# Side-chain changes in a minibinder against a CENP-V/GFA domain protein

The target is a CENP-V/GFA domain-containing protein from Pseudomonadota, possibly represented here by a single domain.

Target sequence: MSEAKSGGCLCGKVRYSVVADPAMAVNCHCKNCQRQSGSAFSTIIGVPDGSVSIEGEYKTYEDHGESGQEVLRDFCGNCGSPLFNRVAATPGLIWIKVGTLDDTADFTPAMHLWTKSKQHWLDLAGATAFETNPV

The starting design, an 80-residue minibinder: GLSSDEQLRAAVPFAAKIIYYLIRYGEATDDKVRVALEAFGFTDDQIDALMDVFRRHYDELRSAERSPDDLARLMLRALQ

Predicted starting complex, target first:
């Protein structure tokens, strides 16, 4: 049984809890993820959307991913923190930005996606990696 | 599509966990599962074979009688 985990935006106006095993953790190096996160990549975990309880109001930017599929990018309207992605390719899942979790001591991402746009100075040290999606 | 046994063995466990969650916790219509498999890059022939696996084991996956690891093994067998 999974223990509840919690997280939220920088300012605290949006908080969430999730009761799910976050076994689907990935680092995405696509340019859209770099821009949304303001970082070299975005670390995300996929969980069933019914497993997440959200308090507070967030805003959504409607986007399309590198593959052309719809991506909804949820963020705090007050502080700008990106929180969730909802992706048409994985209906029923919500992807949580790992940097918004309160405790990540047990977290280990399984693989890297979209390494074709990875920042050149990152060394993945032989980790499982795909140039785009997993196939 | 997946081009080698090495790519399949790396990708299938991850894909299995996502499909497991869609079936176990989400709305797992054939269309939704197929869209997810296409996003992973499986070929049409691979997807047809995998859909047969998901249909045959749907109740066991929905009830958690089979684990994501079991599903990964079934998927790899189907793709031989």
């Amino acid at each position: 049984m999974s223990e509840a985990k919690s997280g939220g935006c920088l300012c605290g106006k949006v908080r969430y809890s999730v009761v799910a095993d976050p076994a689907m953790a990935v680092n995405c190096h696509c340019k859209n993820c770099q821009r949304q996160s303001g970082s070299a990549f975005s670390t995300i975990i996929g969980v069933p959307d019914g497993s997440v309880s959200i308090e507070g109001e967030y805003k959504t930017y409607e986007d399309h991913g590198e593959s052309g599929q719809e991506v909804l990018r949820d963020f705090c309207g007050n502080c700008g923190s990106p929180l969730f992605n909802r992706v048409a390719a994985t209906p029923g899942l919500i992807w949580i930005k790992v940097g918004t979790l309160d405790d990540t001591a047990d977290f280990t991402p399984a693989m890297h996606l979209w390494t074709k746009s990875k920042q050149h100075w990152l060394d993945l040290a032989g980790a499982t990696a795909f140039e785009t999606n997993p196939v | 599509g997946l081009s080698s046994d090495e790519q399949l063995r790396a990708a299938v466990p991850f894909a299995a966990k996502i499909i497991y969650y869609l079936i176990r916790y989400g709305e797992a219509t054939d269309d939704k599962v197929r869209v997810a498999l296409e996003a992973f890059g499986f070929t049409d022939d691979q997807i047809d074979a995998l859909m047969d696996v998901f249909r045959r084991h749907y109740d066991e996956l929905r009830s958690a009688e089979r684990s994501p690891d079991d599903l990964a093994r079934l998927m790899l067998r189907a793709l031989q």

The target's site combines a hydrophobic patch (M24, V26, L93, W95 and M111) with loops around D21, A89 to P91, and F130 to V135. The binder meets it mainly through helices 1 and 2. All structures and binding outcomes here are computational predictions, not measurements. Each step modifies the baseline, meaning the best design so far, and is compared with it.

## Step 1: V35->A

Binder V35, in helix 2, only grazes target Q69, A88 and A89. Introducing V35->A lowers the predicted affinity. The variant has no reliable bound pose, and such light contacts do not readily explain the loss.

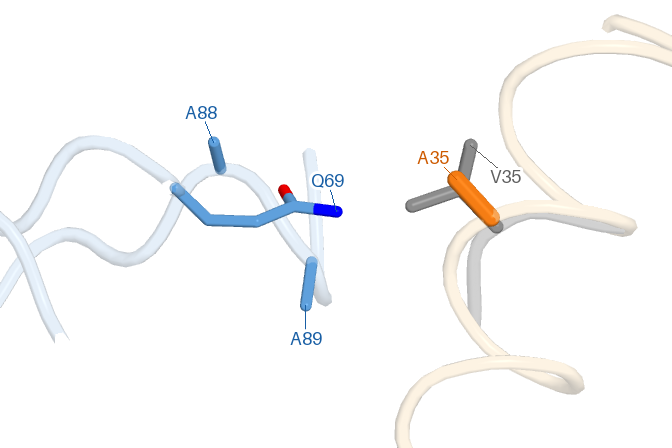
V35->A beside target Q69, A88 and A89, with the old side chain gray, the new one orange and target residues blue. The close-ups each come from a single predicted structure, whose polar contacts are dashed; only those that persist from model to model count as bonds in the text.

## Step 2: F14->I and F42->A

In helix 1, binder F14 lies against target M24, V26, W95, M111 and P134, while the binder's loop residue F42 brushes target V135. Should the binder carry F14->I and F42->A, its affinity is expected to fall. No dependable complex emerges. Losing the broad contact of the F14 ring is a plausible cause, though the changes are not separated.

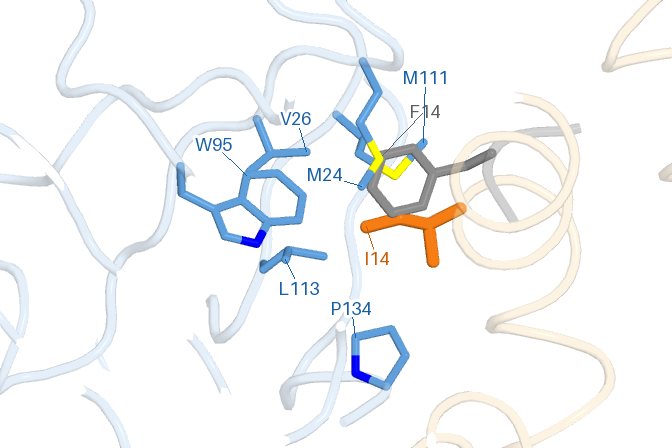
F14->I among target M24, V26, W95, M111, L113 and P134.

## Step 3: F40->K

Binder F40, in helix 2, rests on target P134 and shares a backbone hydrogen bond with target V135. Probably, F40->K leaves the modelled binder holding the target less tightly. The variant cannot be placed with confidence; a charged side chain may be a poor partner for the nonpolar proline ring.

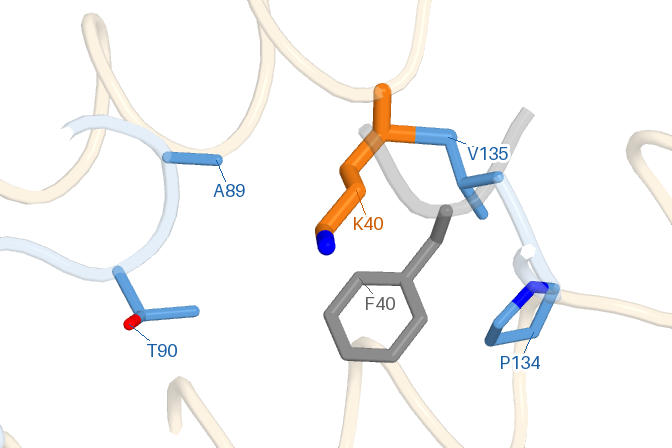
F40->K near target A89, T90, P134 and V135.

## Step 4: K17->R

Binder K17, in helix 1, leans on target A23 and M24. The prediction flags K17->R as probably indistinguishable from the baseline, which remains the starting design. Arginine retains the M24 contact, and binder Y21 gains one with target P22. In this setting, either long, positive side chain seems to serve.

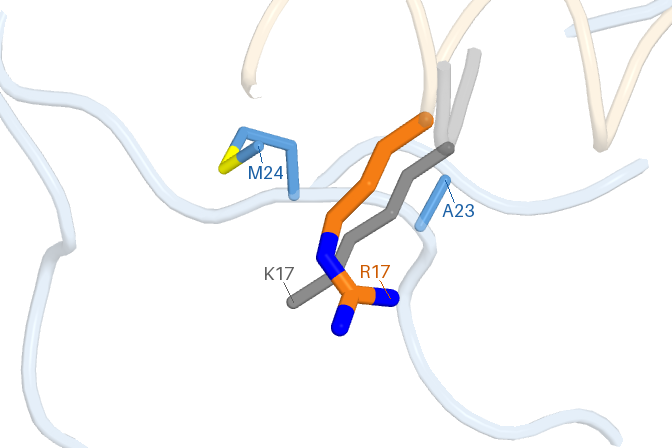
K17->R beside target A23 and M24.

## Step 5: A36->I

Binder A36, in helix 2, scarcely reaches target A89. Introducing A36->I greatly increases the predicted affinity, and the variant becomes the baseline. Isoleucine settles against target T90, probably filling space that a methyl group leaves empty. Elsewhere, binder F14 trades target P134 for A110, and binder Y21 shifts its hydrogen bond from the backbone of target D21 to the side chain.

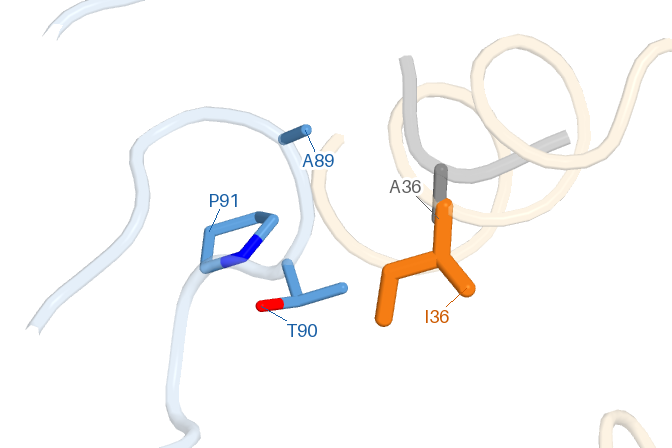
A36->I beside target A89, T90 and P91.

## Step 6: F14->Y and R34->L

Binder F14 now touches target M24, V26, W95, A110 and M111; binder R34, in helix 2, has no lasting target contact. With F14->Y and R34->L, affinity is expected to rise, and both are carried forward. Tyrosine loses target W95 but hydrogen-bonds to the backbone of target M24, while binder L2 gains target F130. Binder L34 stays off the interface. The new bond may help, as may leucine's preference for helices, but neither change can be credited alone.

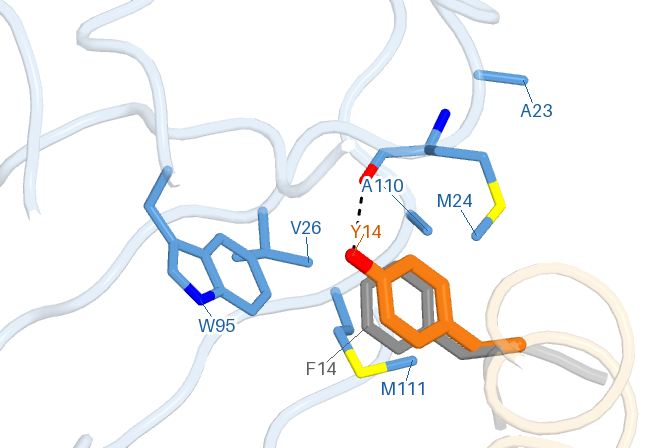
F14->Y among target A23, M24, V26, W95, A110 and M111.

## Step 7: G26->N and A39->S

The binder's loop residue G26 skims target P48, and its helix 2 residue A39 sits against target A89. Probably, G26->N with A39->S loosens the modelled binding. Asparagine finds no steady partner, while serine adds a hydrogen bond to the A89 backbone. Binder Y25 gains target P48 and S51, but binder L2 and Q7 lose target F130 and binder F42 loses target V135, which may outweigh the gains.

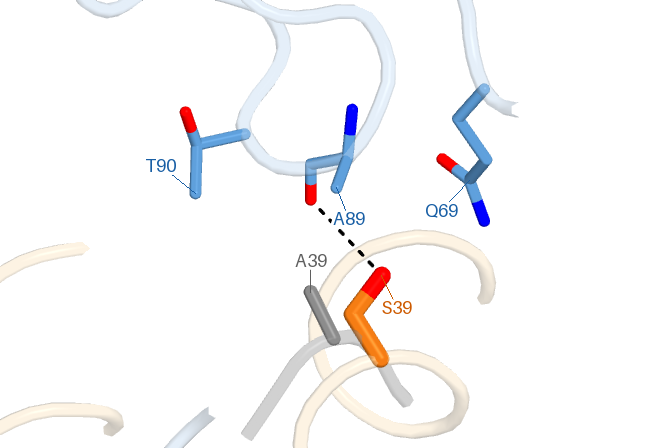
A39->S near target Q69, A89 and T90.

## Step 8: K17->R and G26->N

In this baseline, binder K17 forms a salt bridge with target D21 and touches target M24, while binder G26 grazes target P48. K17->R with G26->N is flagged as probably far looser in predicted binding. No trustworthy pose results. Disturbing the salt bridge, which was absent at step 4, is one possible cause.

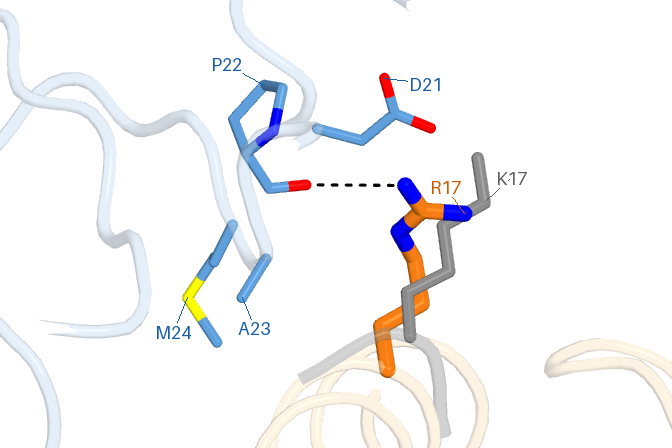
K17->R beside target D21, P22, A23 and M24.

## Step 9: Q7->K and F40->M

Binder Q7, in helix 1, rests on target F130, and binder F40 still engages target P134 and V135. Introducing Q7->K and F40->M raises the predicted affinity, and both enter the baseline. The new residues keep the old contacts, including the backbone hydrogen bond. Binder Y21 gains a hydrogen bond to target S2 and binder Y25 meets target P48 and S51, while binder Y14 loses target A110. Helix 1 may be seated better, through either change or both.

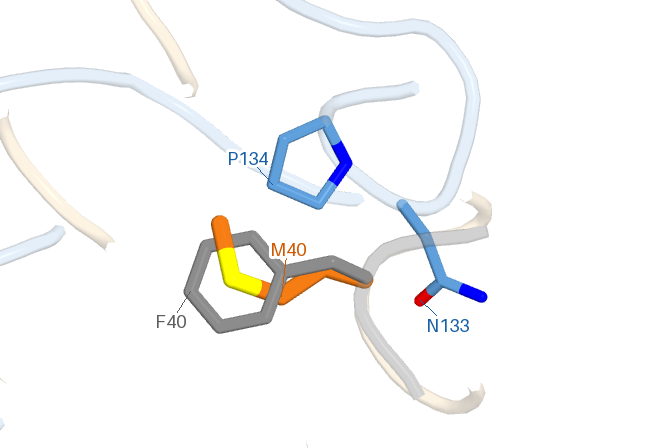
F40->M beside target N133 and P134.

## Step 10: K17->R

Binder K17 still pairs with target D21 and lies against target M24. Should the binder carry K17->R alone, its computed affinity falls sharply. Arginine touches target A23 and M24 but makes no salt bridge. Neighbouring contacts shift, and binder Y14 loses its hydrogen bond. Although the charge is conserved, the bulkier guanidinium group apparently cannot reproduce the pairing that lysine has acquired since step 4.

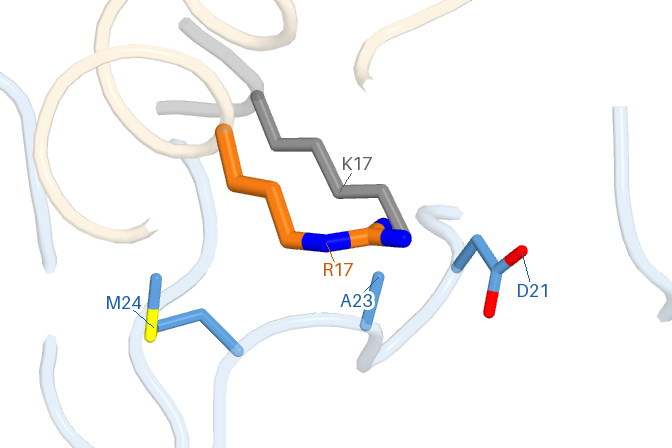
K17->R beside target D21, A23 and M24.

## Step 11: G26->N and A72->I

Neither binder G26 nor binder A72, in helix 4, now contacts the target consistently. Probably, G26->N with A72->I leaves the modelled binder much less tightly bound. Both new residues stay off the interface, yet binder I18 loses target M24 and binder Y21 its bond to target S2. The effect is presumably indirect, perhaps through the binder's own packing.

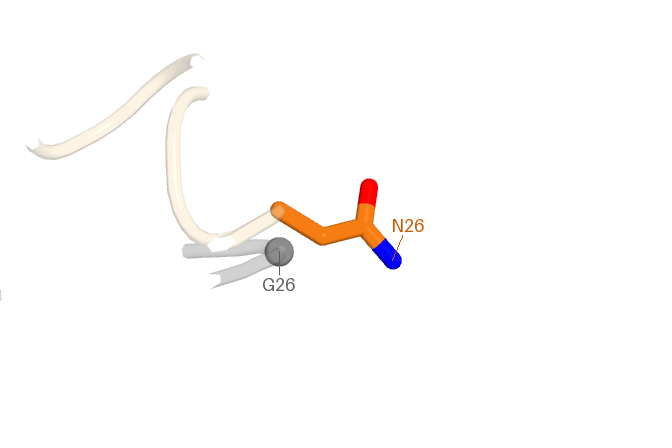
G26->N, with no target residue near enough to be drawn.

## Step 12: K17->R and G26->N

Binder K17 engages target D21 and M24, whereas binder G26 has no regular partner. K17->R with G26->N is flagged as probably much weaker than the baseline in predicted affinity. Arginine hydrogen-bonds to the backbone of target A23 in place of the salt bridge. Binder Y14 loses its hydrogen bond and target V26, and binder Y21 loses target S2. Step 10 suggests that arginine alone could account for the decline.

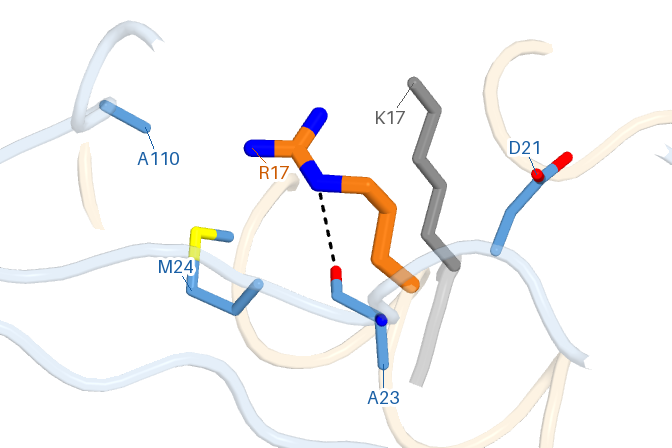
K17->R near target D21, A23, M24 and A110.

## Step 13: E65->R

Binder E65 lies in a loop without persistent target contact. Introducing E65->R greatly reduces the predicted affinity. Arginine likewise stays clear of the target, while binder A11 gains target P134 and binder L22 loses target P48. These small shifts do not explain the cost of the charge reversal.

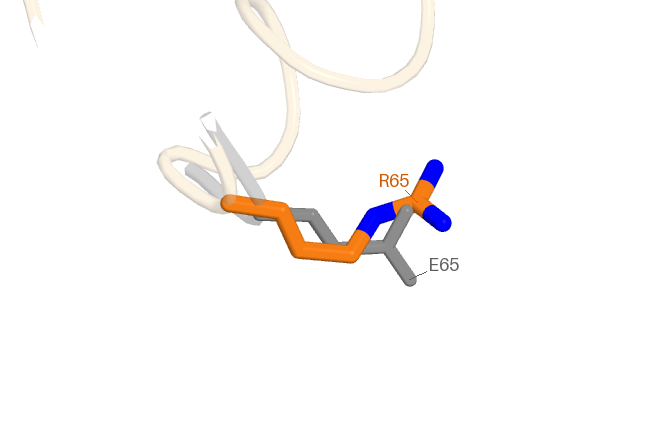
E65->R, with no target residue within drawing range.

## Step 14: Y14->F and G26->N

Binder Y14 hydrogen-bonds to the backbone of target M24 and touches target M24, V26 and M111; binder G26 is unengaged. With Y14->F and G26->N, affinity is expected to hold roughly steady, so the baseline stays. Phenylalanine gives up the bond but gains target W95 and A110, while contacts with target S2, P48 and G92 lapse elsewhere. Unless the changes offset each other, the ring seems to matter more than its hydroxyl, and asparagine is tolerable here.

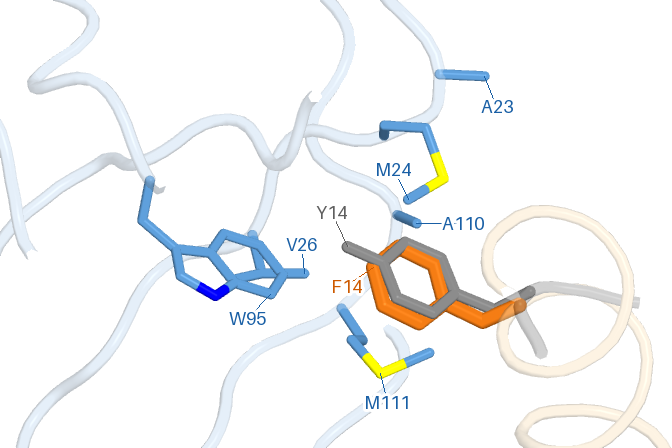
Y14->F among target A23, M24, V26, W95, A110 and M111.

## Step 15: I18->M

Binder I18, in helix 1, nestles against target M24 and L93. Probably, I18->M makes the modelled binding far weaker. Methionine keeps L93 but exchanges M24 for target W95, and binder Y14 gains target A110. Both side chains are hydrophobic, so the compact, branched shape of isoleucine likely fits better than a flexible chain.

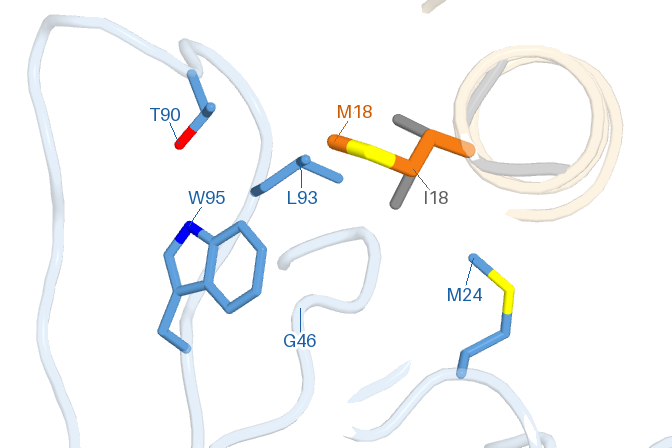
I18->M among target M24, G46, T90, L93 and W95.

## Step 16: A11->S and I36->M

Binder A11, in helix 1, lightly touches target P134 and V135, and binder I36 rests on target T90. The prediction flags A11->S with I36->M as probably looser than the baseline. Serine hydrogen-bonds to the P134 backbone, but methionine only brushes target A89 and T90. Weakened packing there would agree with step 5, although serine may share the blame.

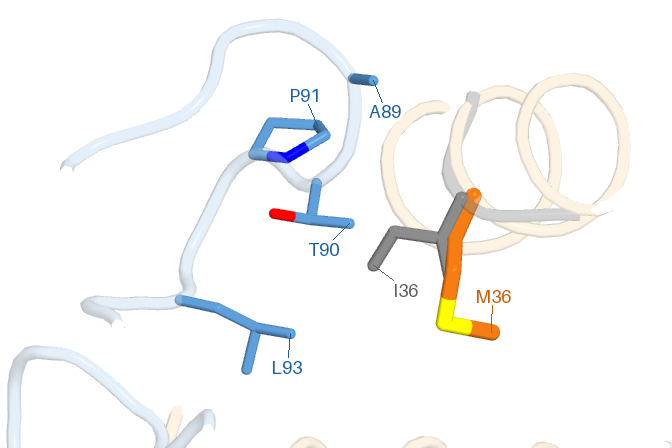
I36->M near target A89, T90, P91 and L93.

## Step 17: V35->T and A64->G

Binder V35 now lies against target A89 and P91, while the binder's loop residue A64 has no stable target contact. Introducing V35->T and A64->G sharply lowers the predicted affinity. Threonine keeps both contacts, but the binder loses its salt bridge to target D21 and hydrogen bonds to target M24 and S2. A hydroxyl on a nonpolar surface or a more flexible loop could each unsettle the pose.

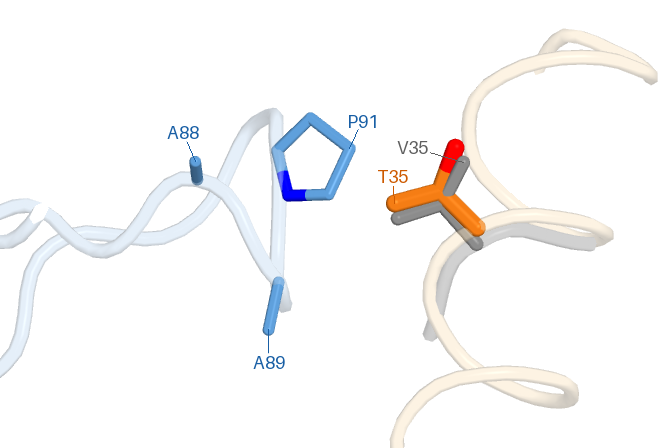
V35->T beside target A88, A89 and P91.

## Step 18: Y14->T

Binder Y14 covers target M24, V26 and M111 and bonds to the M24 backbone. Should the binder carry Y14->T, its affinity is expected to drop steeply. No credible pose is found. Threonine also has a hydroxyl, but is probably too short to span the patch that an aromatic ring covers.

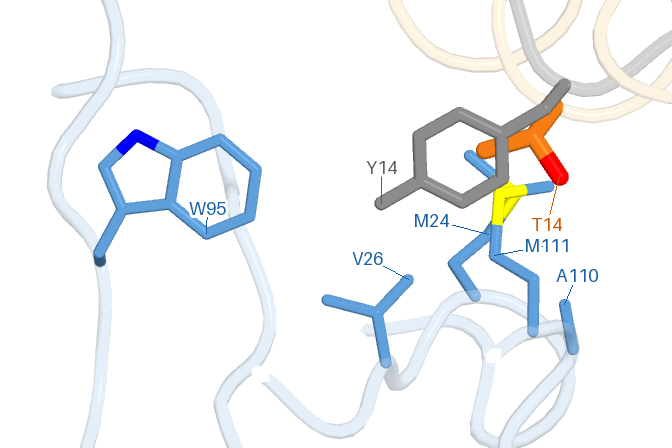
Y14->T laid onto the earlier design's pose, with target M24, V26, W95, A110 and M111.

## The resulting design

The best design is the baseline from step 9, carrying Q7->K, F14->Y, R34->L, A36->I and F40->M. It is predicted to bind far better than the start, with a confidently modelled interface.

Final sequence: GLSSDEKLRAAVPYAAKIIYYLIRYGEATDDKVLVILEAMGFTDDQIDALMDVFRRHYDELRSAERSPDDLARLMLRALQ

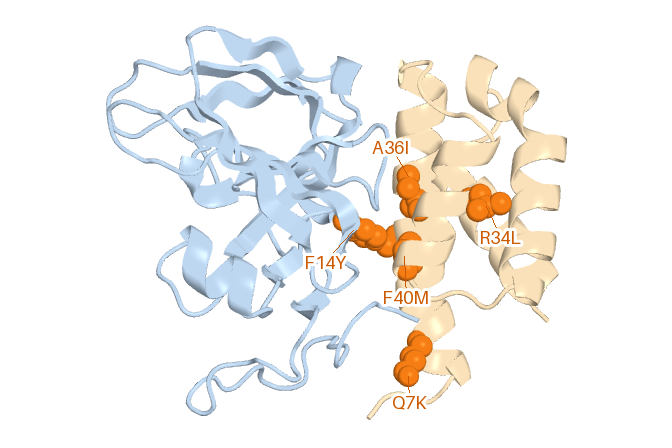
The whole final complex, with the target pale blue, the binder pale orange and side chains that differ from the start as orange spheres.

## What the target asks of a binder

On binder helix 1, the predictions favor an aromatic ring at position 14 over target M24, V26 and M111, lysine at 17 to pair with target D21, and isoleucine at 18 against target M24 and L93. Binder Y21, L22 and Y25 extend this face around target P48, though no step varies them.

On helix 2, they favor branched nonpolar residues against the target's A89 to P91 loop: valine at 35 and isoleucine at 36, the one change shown to help by itself. Position 40 suits a hydrophobic residue, methionine or phenylalanine, on target P134.

The predictions disfavor smaller, nonaromatic residues at binder position 14, methionine at 18, alanine at 35, lysine at 40, and arginine at 17 once the salt bridge exists. An added hydrogen bond does not guarantee a gain, and even positions outside the interface, such as binder E65, can be costly to change.